# Designing a minibinder against a maleylpyruvate isomerase N-terminal domain-containing protein

Target, from Actinomycetes: MSTTPEGQDFVGIVGSVYELVTDSVSGIDPRDFLRTTRAEAWSVQDLLFHLLLDAQRALMTFASPTRASADVDAVTYWLPIRPDKGDRGVAHARFVRVASSAYSEPSQLVGHWHDTSTAPVRAAAATDAGGRFETPGHVLELAYLLSTLVVEATIHYVDLTVNLSAVQPPPEALRIVREVLDGLLGQPVAVERSDPEYALKGTGRLGLTEGDKVSLGDQARRLPLLG

Starting binder: MKEFLDRYVKDEEERRRFEELLNEFKEEAKEMARFLKKRRREGRLSDKLEEIFRRIFRSWFKIFRLAFPHVDDKLDDFGEEIFDEILRD

Here is the predicted structure of the unmutated complex.
């Protein structure tokens, strides 16, 4: 039986997914950084830079403890974040592409990602399980904050590696993604799919077949639940 | 800004690229800074949080230096002035 304190199981999962990101892009042909990802606007290099920004924001969040009550949980956190493309989403995508292009040596970006991504994992490991943290719009308990990091990193790892040689995400990371997707749907998905398949179809990374539309019924109109 | 560009970024096309990249960096930094500014107004901005944000901005501005490697070594001072402007008020 695991005796890991609450929140540290998620710390290990975040760390594992971040390490898979590093491994998937370490030592690969520099030309592979130009390959497409499942994130339509972004190459491998662009998406890796976006992940770097995510790690930086996480570190800021861990530096923002609060006594305020949490106002979202692991599921409701995602409700303001729509799969739709707005003006702000386009501007951010453009910023990522422009900024990432300045790394003429992709290994510099990989090194920067590696160095940066270990910091939020260490910060999380040093935090009391009952900690609460402020983001620009929300207050999250540690376990819920870590869940959001797992979901973001796992989905983007799958995006990043679509055209690379890579292992599957950890099963426990994919299970967290499934739990969030079921929560956003408001019920379990109508027909059981493997965790990897649901992660792709529930987030719009893989299209629904005609069979899927029939078996999901009204739920099909709700997909994708995340972008 | 104009004096810096007139002195160090003289080519018109390169000047346009510089200004566009700078504006994109400023826009992204302003987004992140809104959170810090709110905490400052409420008396809850810690030195630690501000230093982390400053380090993040510096890391972004190093990218700026990679895009324009020919720019004078005074770019660090210029970057710090932009950062202070973003956090002012």
């Amino acid at each position: 039986m695991s005796t890991t304190p609450e929140g540290q199981d998620f710390v290990g999962i975040v760390g594992s997914v971040y390490e898979l990101v590093t491994d998937s892009v370490s030592g690969i042909d520099p030309r592979d950084f130009l390959r497409t990802t499942r994130a339509e606007a972004w190459s491998v290099q662009d998406l890796l830079f976006h992940l770097l920004l995510d790690a930086q924001r996480a570190l800021m969040t861990f530096a923002s403890p609060t006594r305020a009550s949490a106002d979202v949980d692991a599921v409701t956190y995602w409700l303001p974040i729509r799969p739709d493309k707005g003006d702000r989403g386009v501007a951010h995508a453009r910023f990522v592409r422009v900024a990432s292009s300045a790394y003429s040596e992709p290994s510099q970006l990989v090194g920067h990602w590696h160095d940066t991504s270990t910091a939020p994992v260490r910060a999380a490991a040093a935090t009391d399980a009952g900690g609460r943290f402020e983001t620009p719009g929300h207050v999250l308990e540690l376990a819920y904050l870590l869940s959001t990091l797992v979901v973001e990193a796992t989905i983007h790892y799958v995006d990043l590696t679509v055209n690379l040689s890579a292992v599957q995400p950890p099963p426990e990371a994919l299970r967290i993604v499934r739990e969030v997707l079921d929560g956003l749907l408001g019920q379990p998905v109508a027909v059981e799919r493997s965790d990897p398949e649901y992660a792709l179809k529930g987030t719009g990374r893989l299209g629904l077949t005609e069979g899927d539309k029939v078996s999901l019924g009204d739920q099909a109109r709700r997909l994708p639940l995340l972008g | 800004m104009k004096e810096f560009l007139d002195r160090y970024v003289k080519d018109e096309e390169e000047r346009r690229r510089f200004e566009e990249l700078l504006n994109e960096f400023k826009e992204e930094a302003k987004e992140m800074a809104r959170f810090l500014k709110k905490r400052r107004r409420e008396g809850r901005l810690s030195d630690k949080l501000e230093e982390i944000f400053r380090r993040i901005f510096r890391s972004w501005f190093k990218i700026f230096r990679l895009a324009f490697p020919h720019v004078d070594d005074k770019l660090d001072d210029f970057g710090e002035e932009i950062f202070d402007e973003i956090l002012r008020d």

All structures and binding effects here are computed predictions, not measurements.

## K62D + L66F

How is predicted binding affected by K62D + L66F?

Result: Positively, so this mutant becomes the baseline, the best design so far. On the binder's third helix, L66 rests against target A102 and Y103. F66 instead meets Y103 and Q108, with a backbone hydrogen bond to target S104, while binder A67 takes over A102. Binder position 62 makes no lasting contact either way. The broad ring may suit this patch, but neither substitution is tested alone.

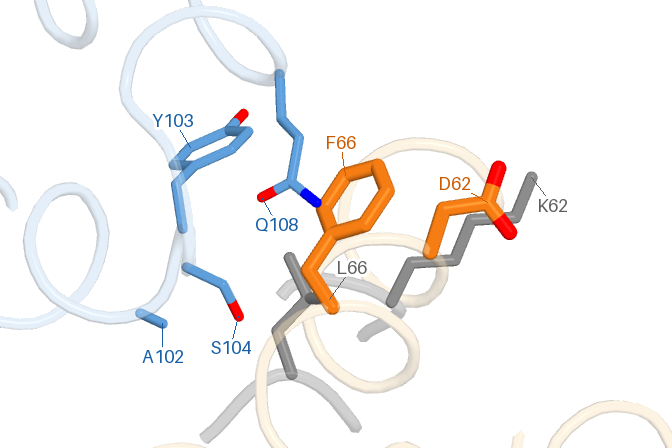
L66F and K62D with target A102, Y103, S104 and Q108, showing old side chains in gray, new ones in orange and target residues in blue. Throughout, dashed lines are the polar contacts of just the one model drawn; only those that persist from model to model count as bonds in the text.

## E28L + F66I

Is the E28L + F66I mutant expected to bind worse than the baseline?

Result: Yes, worse. In the binder's second helix, L28 gives up a salt bridge to target R57, keeps F95 and adds L53. Binder I66 still touches target Y103 and Q108 but loses the hydrogen bond to S104. Branched isoleucine may replace a flat ring poorly, though either substitution could be responsible.

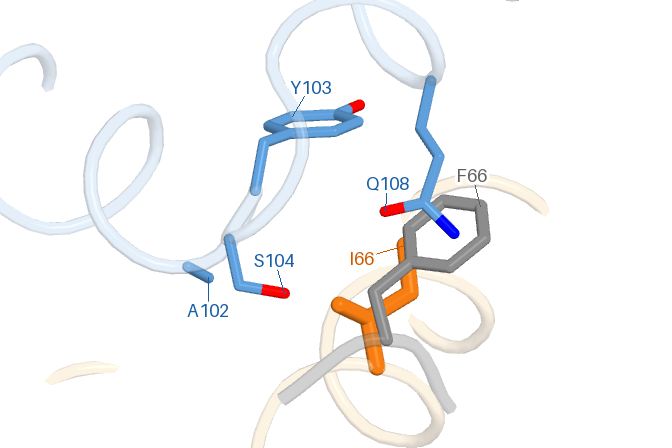
F66I with target A102, Y103, S104 and Q108.

## S59Q

Is S59Q worth synthesizing for tighter binding?

Result: Likely yes, as predicted binding improves, and it joins the baseline. Binder S59, in the third helix, hydrogen-bonds to target Q56. Glutamine keeps that bond, adds one to T116 and lies against H112. Binder D62 now also hydrogen-bonds to target H112. The longer polar side chain appears to reach partners that serine cannot.

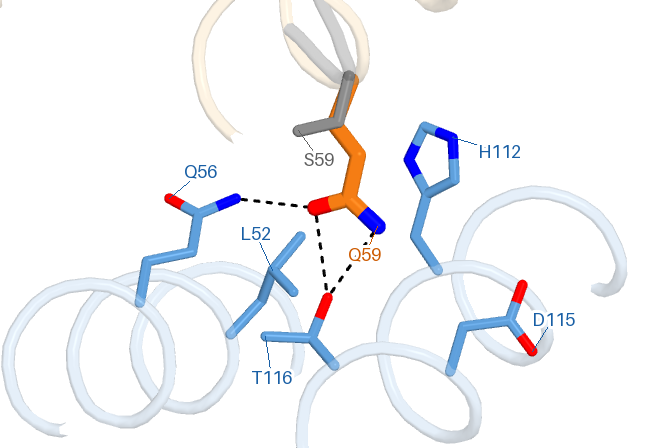
S59Q with target Q56, H112 and T116.

## L49W + I52A

What does L49W + I52A do to predicted binding?

Result: It weakens it. On the binder's third helix, W49 retains leucine's contacts with target M60 and A63 and adds a hydrogen bond to S64. Binder A52 keeps target L59 but loses M60. The new bond evidently does not make up for the reshaped packing around that methionine.

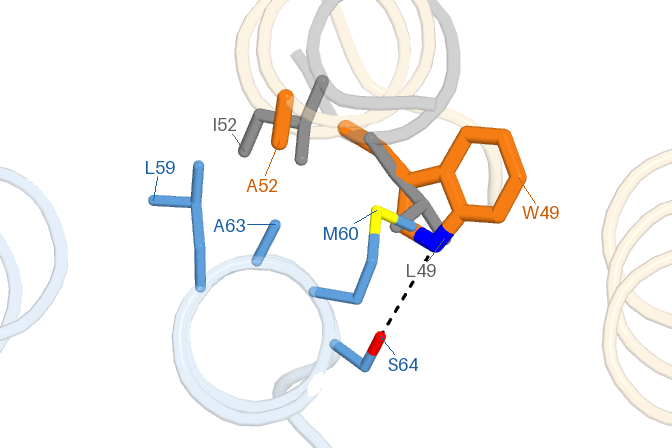
L49W and I52A with target L59, M60, A63 and S64.

## L36V

Is L36V predicted to bind worse than the baseline?

Result: No, they are comparable, and the baseline stays. Leucine and valine at this second-helix position both only graze target M60, so trimming the side chain probably costs little.

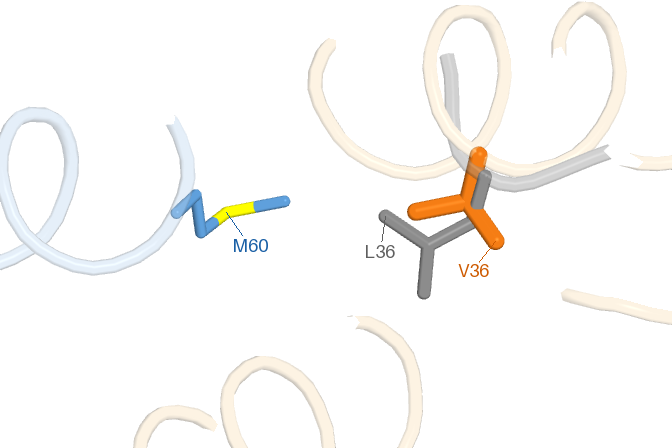
L36V with target M60.

## I52A

Is I52A alone worth making for tighter binding?

Result: Probably not; predicted binding looks unchanged. Here binder A52 touches both target L59 and M60, as isoleucine does. This points to the bulky W49, alone or combined with A52, as the cause of the earlier loss.

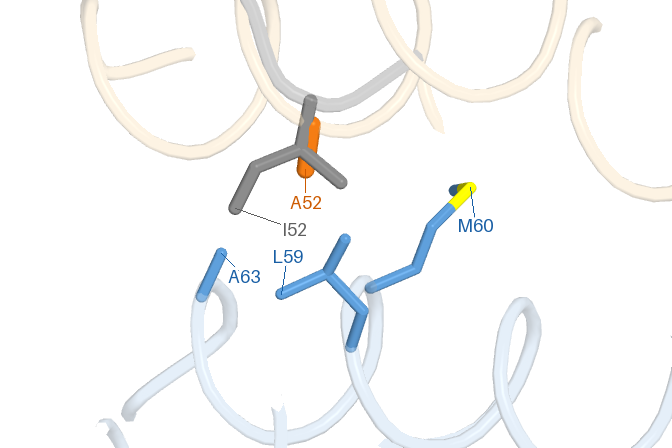
I52A with target L59, M60 and A63.

## E24W + F66E

How is modelled binding affected by E24W + F66E?

Result: Negatively. Binder W24 trades a salt bridge with target R94 for packing against R94 and V98, keeping F95. Binder E66 hydrogen-bonds to target Q108 and the S104 backbone but loses the ring's contacts with Y103 and H112. Both mutants that remove F66 fare worse, suggesting that the ring matters, although each carries a second substitution.

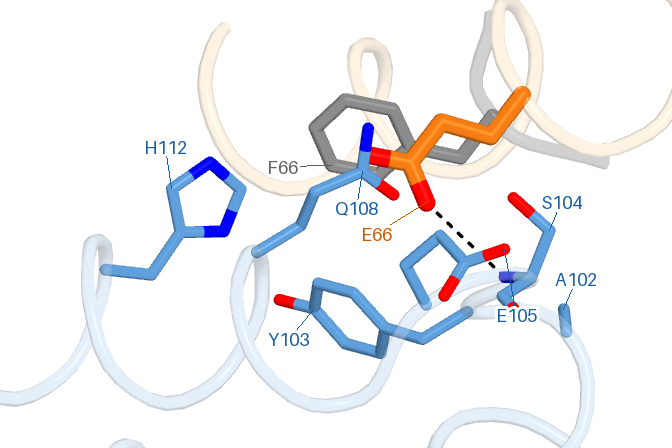
F66E with target Y103, S104, Q108 and H112.

## F35H

Is F35H expected to bind worse than the baseline?

Result: No, about the same. Binder F35, in the second helix, lies across target S64, E134, T135 and P136. Histidine keeps E134 and hydrogen-bonds to S64, which may offset its reduced packing. The baseline keeps phenylalanine.

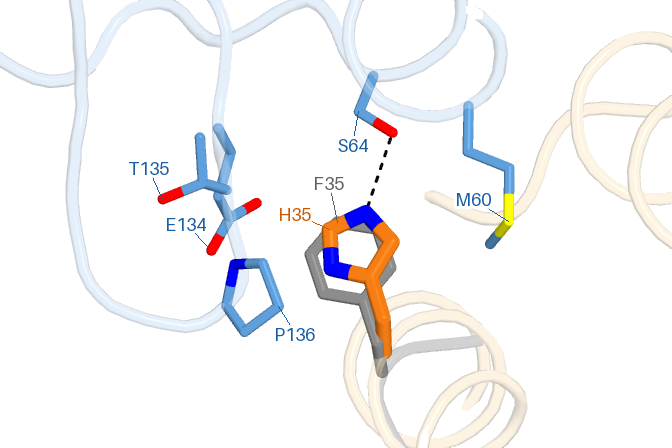
F35H with target S64, E134, T135 and P136.

## E28D + F35W + I52L + I63L

Is this mutant worth synthesizing for tighter binding?

Result: No, it is predicted to bind far worse. No reliable bound arrangement emerges, so its contacts are unknown. The substitutions alter binder residues that touch target F95 (E28), the S64 and E134–P136 patch (F35), L59 and M60 (I52), and F49, A102 and Y103 (I63). Even chemically conservative changes may add up, and none can be singled out.

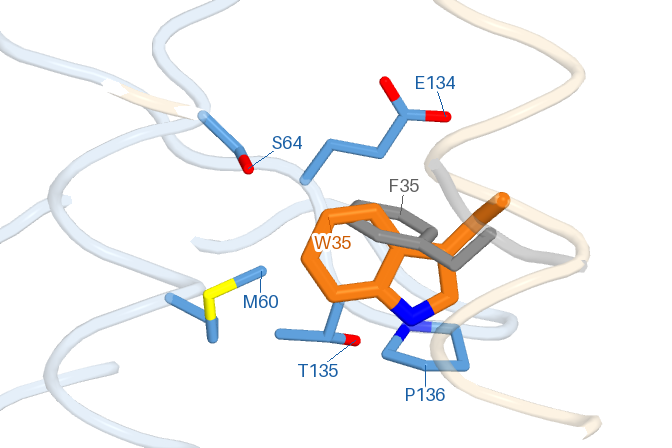
F35W with target S64, E134, T135 and P136.

## L21H + F35I + R39Y + I52Y

How does predicted binding respond to these substitutions?

Result: It falls sharply, and the binder's placement becomes uncertain. In the baseline, binder R39 forms a salt bridge with target E134 and hydrogen-bonds to the P65 backbone. Tyrosine lacks the charge for that bridge. The mutant also removes the binder's F35 ring and puts more polar rings where L21 meets target A102 and I52 meets L59 and M60. Any of these could contribute.

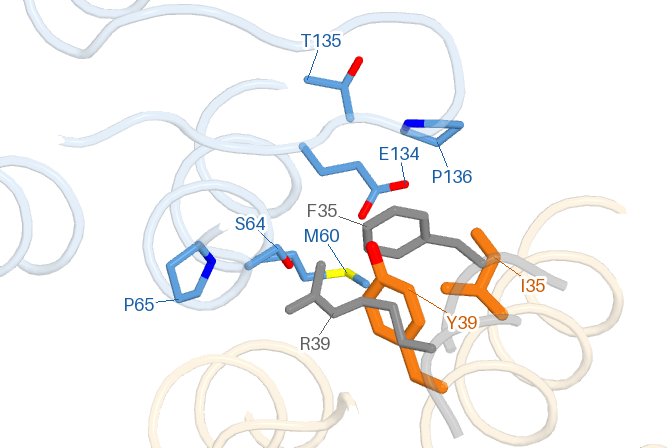
F35I and R39Y, laid onto the baseline's pose, with target S64, P65, E134 and P136.

## V9I

Is V9I predicted to bind worse than the baseline?

Result: No, they are comparable, and valine stays. This binder loop position makes no lasting target contact with either side chain, so an extra carbon presumably has little to act on.

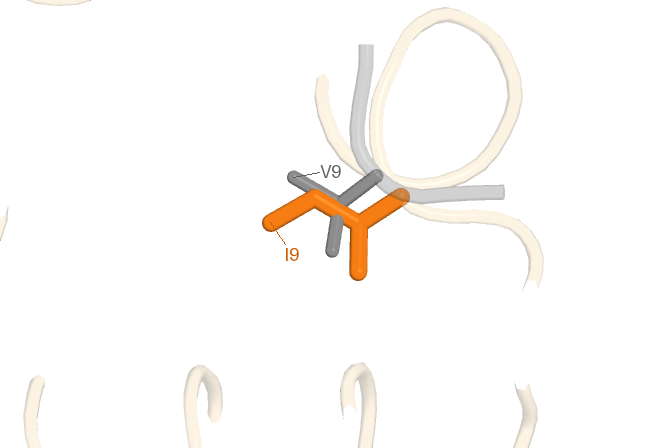
V9I, with no target residue close enough to draw.

## E20Y + F53L

Is E20Y + F53L worth making for tighter binding?

Result: Probably not; modelled binding is about the same. Binder Y20 exchanges a salt bridge to target R94 for packing on V98, perhaps an even trade. Binder L53 touches target M60 just as phenylalanine does, suggesting that this contact needs no ring.

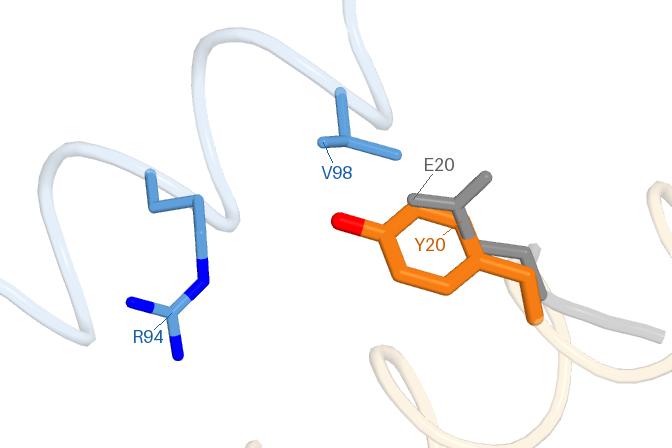
E20Y with target R94 and V98.

## E28K

How is predicted binding affected by E28K?

Result: It isn't, really. In the current baseline, binder E28 rests on target F95 without a steady salt bridge to R57. Lysine keeps the F95 contact and hydrogen-bonds to target H92, but brings positive charge near R57. These effects may cancel, and the substitution is not kept.

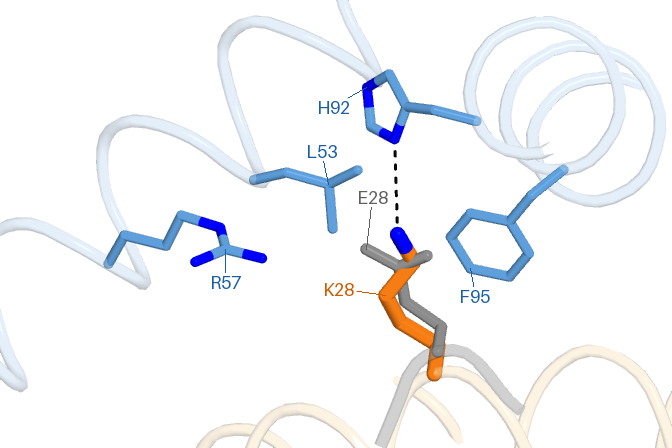
E28K with target R57, H92 and F95.

## E28Y + M32L + K38R + K48E

Is this mutant expected to bind worse than the baseline?

Result: No, better, and it becomes the new baseline. Binder Y28 keeps target F95, adds L53 and hydrogen-bonds to R57, so its ring and hydroxyl plausibly suit this mixed surface. Binder L32 adds target R57 to the existing M60 contact. Binder R38 preserves lysine's salt bridge to target E134, and E48 settles against target A63, which lysine only brushes. The gain belongs to the set as a whole.

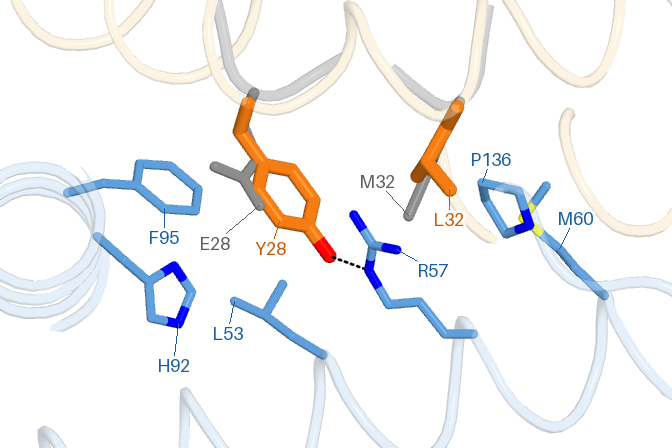
E28Y and M32L with target L53, R57, M60 and F95.

## E20M + E31I + L32V + F35R

Is this mutant worth synthesizing for tighter binding?

Result: No, its predicted binding is far worse. The binder shifts on the target. Binder I31 loses glutamate's salt bridge to target R57, and V32 also leaves R57. Binder R35 abandons target E134–P136 for M60, A63 and S64. Binder M20 gains target R94 and F95, but binder F25 loses F49 and F95. The new contacts seem a poor exchange for the old fit, with no single cause isolated.

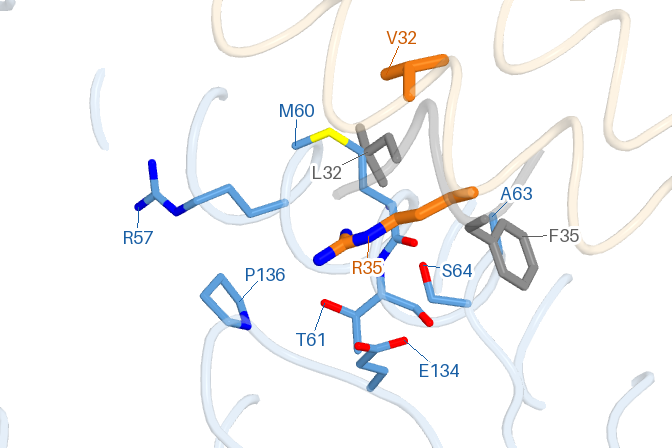
F35R and L32V with target R57, M60, S64 and E134, the old binder laid onto the new pose.

## L49V

What does L49V do to predicted binding?

Result: It weakens it. Binder L49 spans target M60 and A63, whereas the shorter valine reaches only A63. Neighbouring binder E48 also loses target A63. Together with the tryptophan mutant, this suggests that the site suits a side chain of leucine's size.

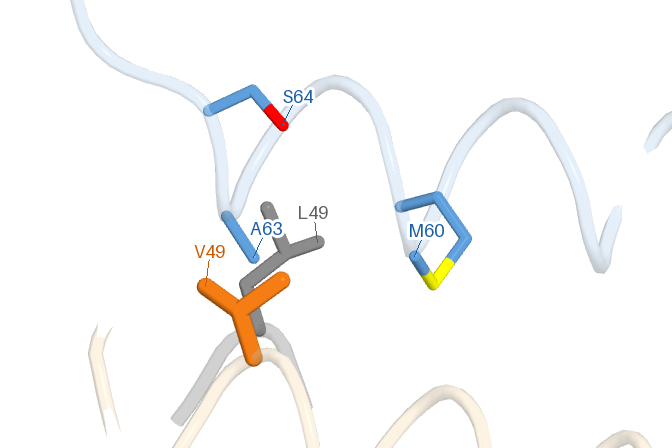
L49V with target M60, A63 and S64.

## E24D + Y28N + E31K + L49Q

Is this mutant predicted to bind worse than the baseline?

Result: Yes, far worse, with no dependable bound structure. The binder's D24 and N28 shorten side chains that rest on target F95. Binder K31 reverses the charge paired with target R57, and Q49 makes the contact with target M60 and A63 polar. Each is a plausible cost, but they cannot be separated.

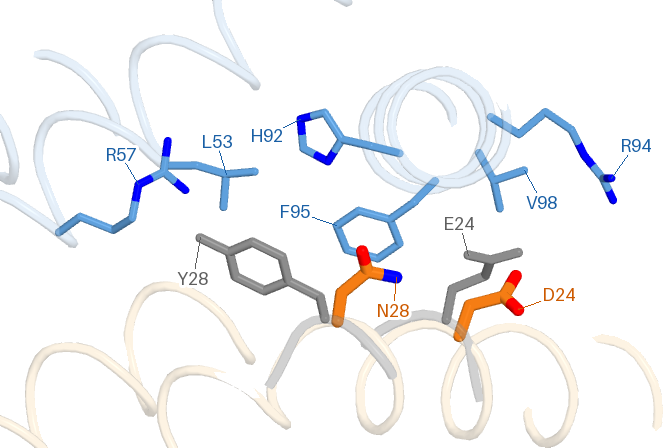
Y28N and E24D with target L53, R57, F95 and V98.

## What this target wants

The best design carries E28Y + M32L + K38R + K48E + S59Q + K62D + L66F. It is predicted to bind far better than the start, with a confidently modelled interface.

Final binder: MKEFLDRYVKDEEERRRFEELLNEFKEYAKELARFLKRRRREGRLSDELEEIFRRIFRQWFDIFRFAFPHVDDKLDDFGEEIFDEILRD

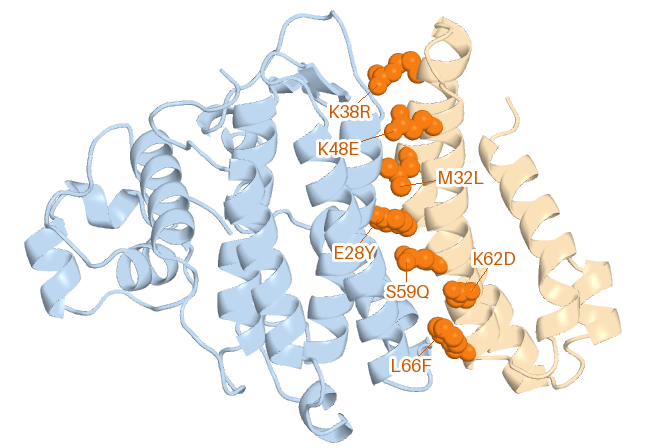
The final complex, with the target pale blue, the binder pale orange and side chains that differ from the start as orange spheres.

The predictions favor nonpolar cover for target M60, supplied by binder L32, L49, I52, F53 and I56. Leucine fits best among the residues tried at 49, while 52 tolerates alanine. Binder L21, F25 and I63 cover the target patch formed by F49, V98, A99 and A102, though none is tested alone.

They also favor rings at binder 28 and 66, on evidence from combined substitutions: tyrosine against target L53, R57 and F95, and phenylalanine against Y103, Q108 and H112. At binder 35, phenylalanine or histidine serves.

Among polar contacts, binder Q59 has the clearest support, linking target Q56, H112 and T116. The favored design also pairs binder D62 with target H112, binder E31 with target R57, and binder R38, R39 and R44 with target E134.

The predictions argue against shrinking or greatly enlarging binder L49, removing the F66 ring, or disturbing several established packing and charge contacts at once. Conservative substitutions away from the interface or at its fringe, such as V9I and L36V, offer no predicted gain.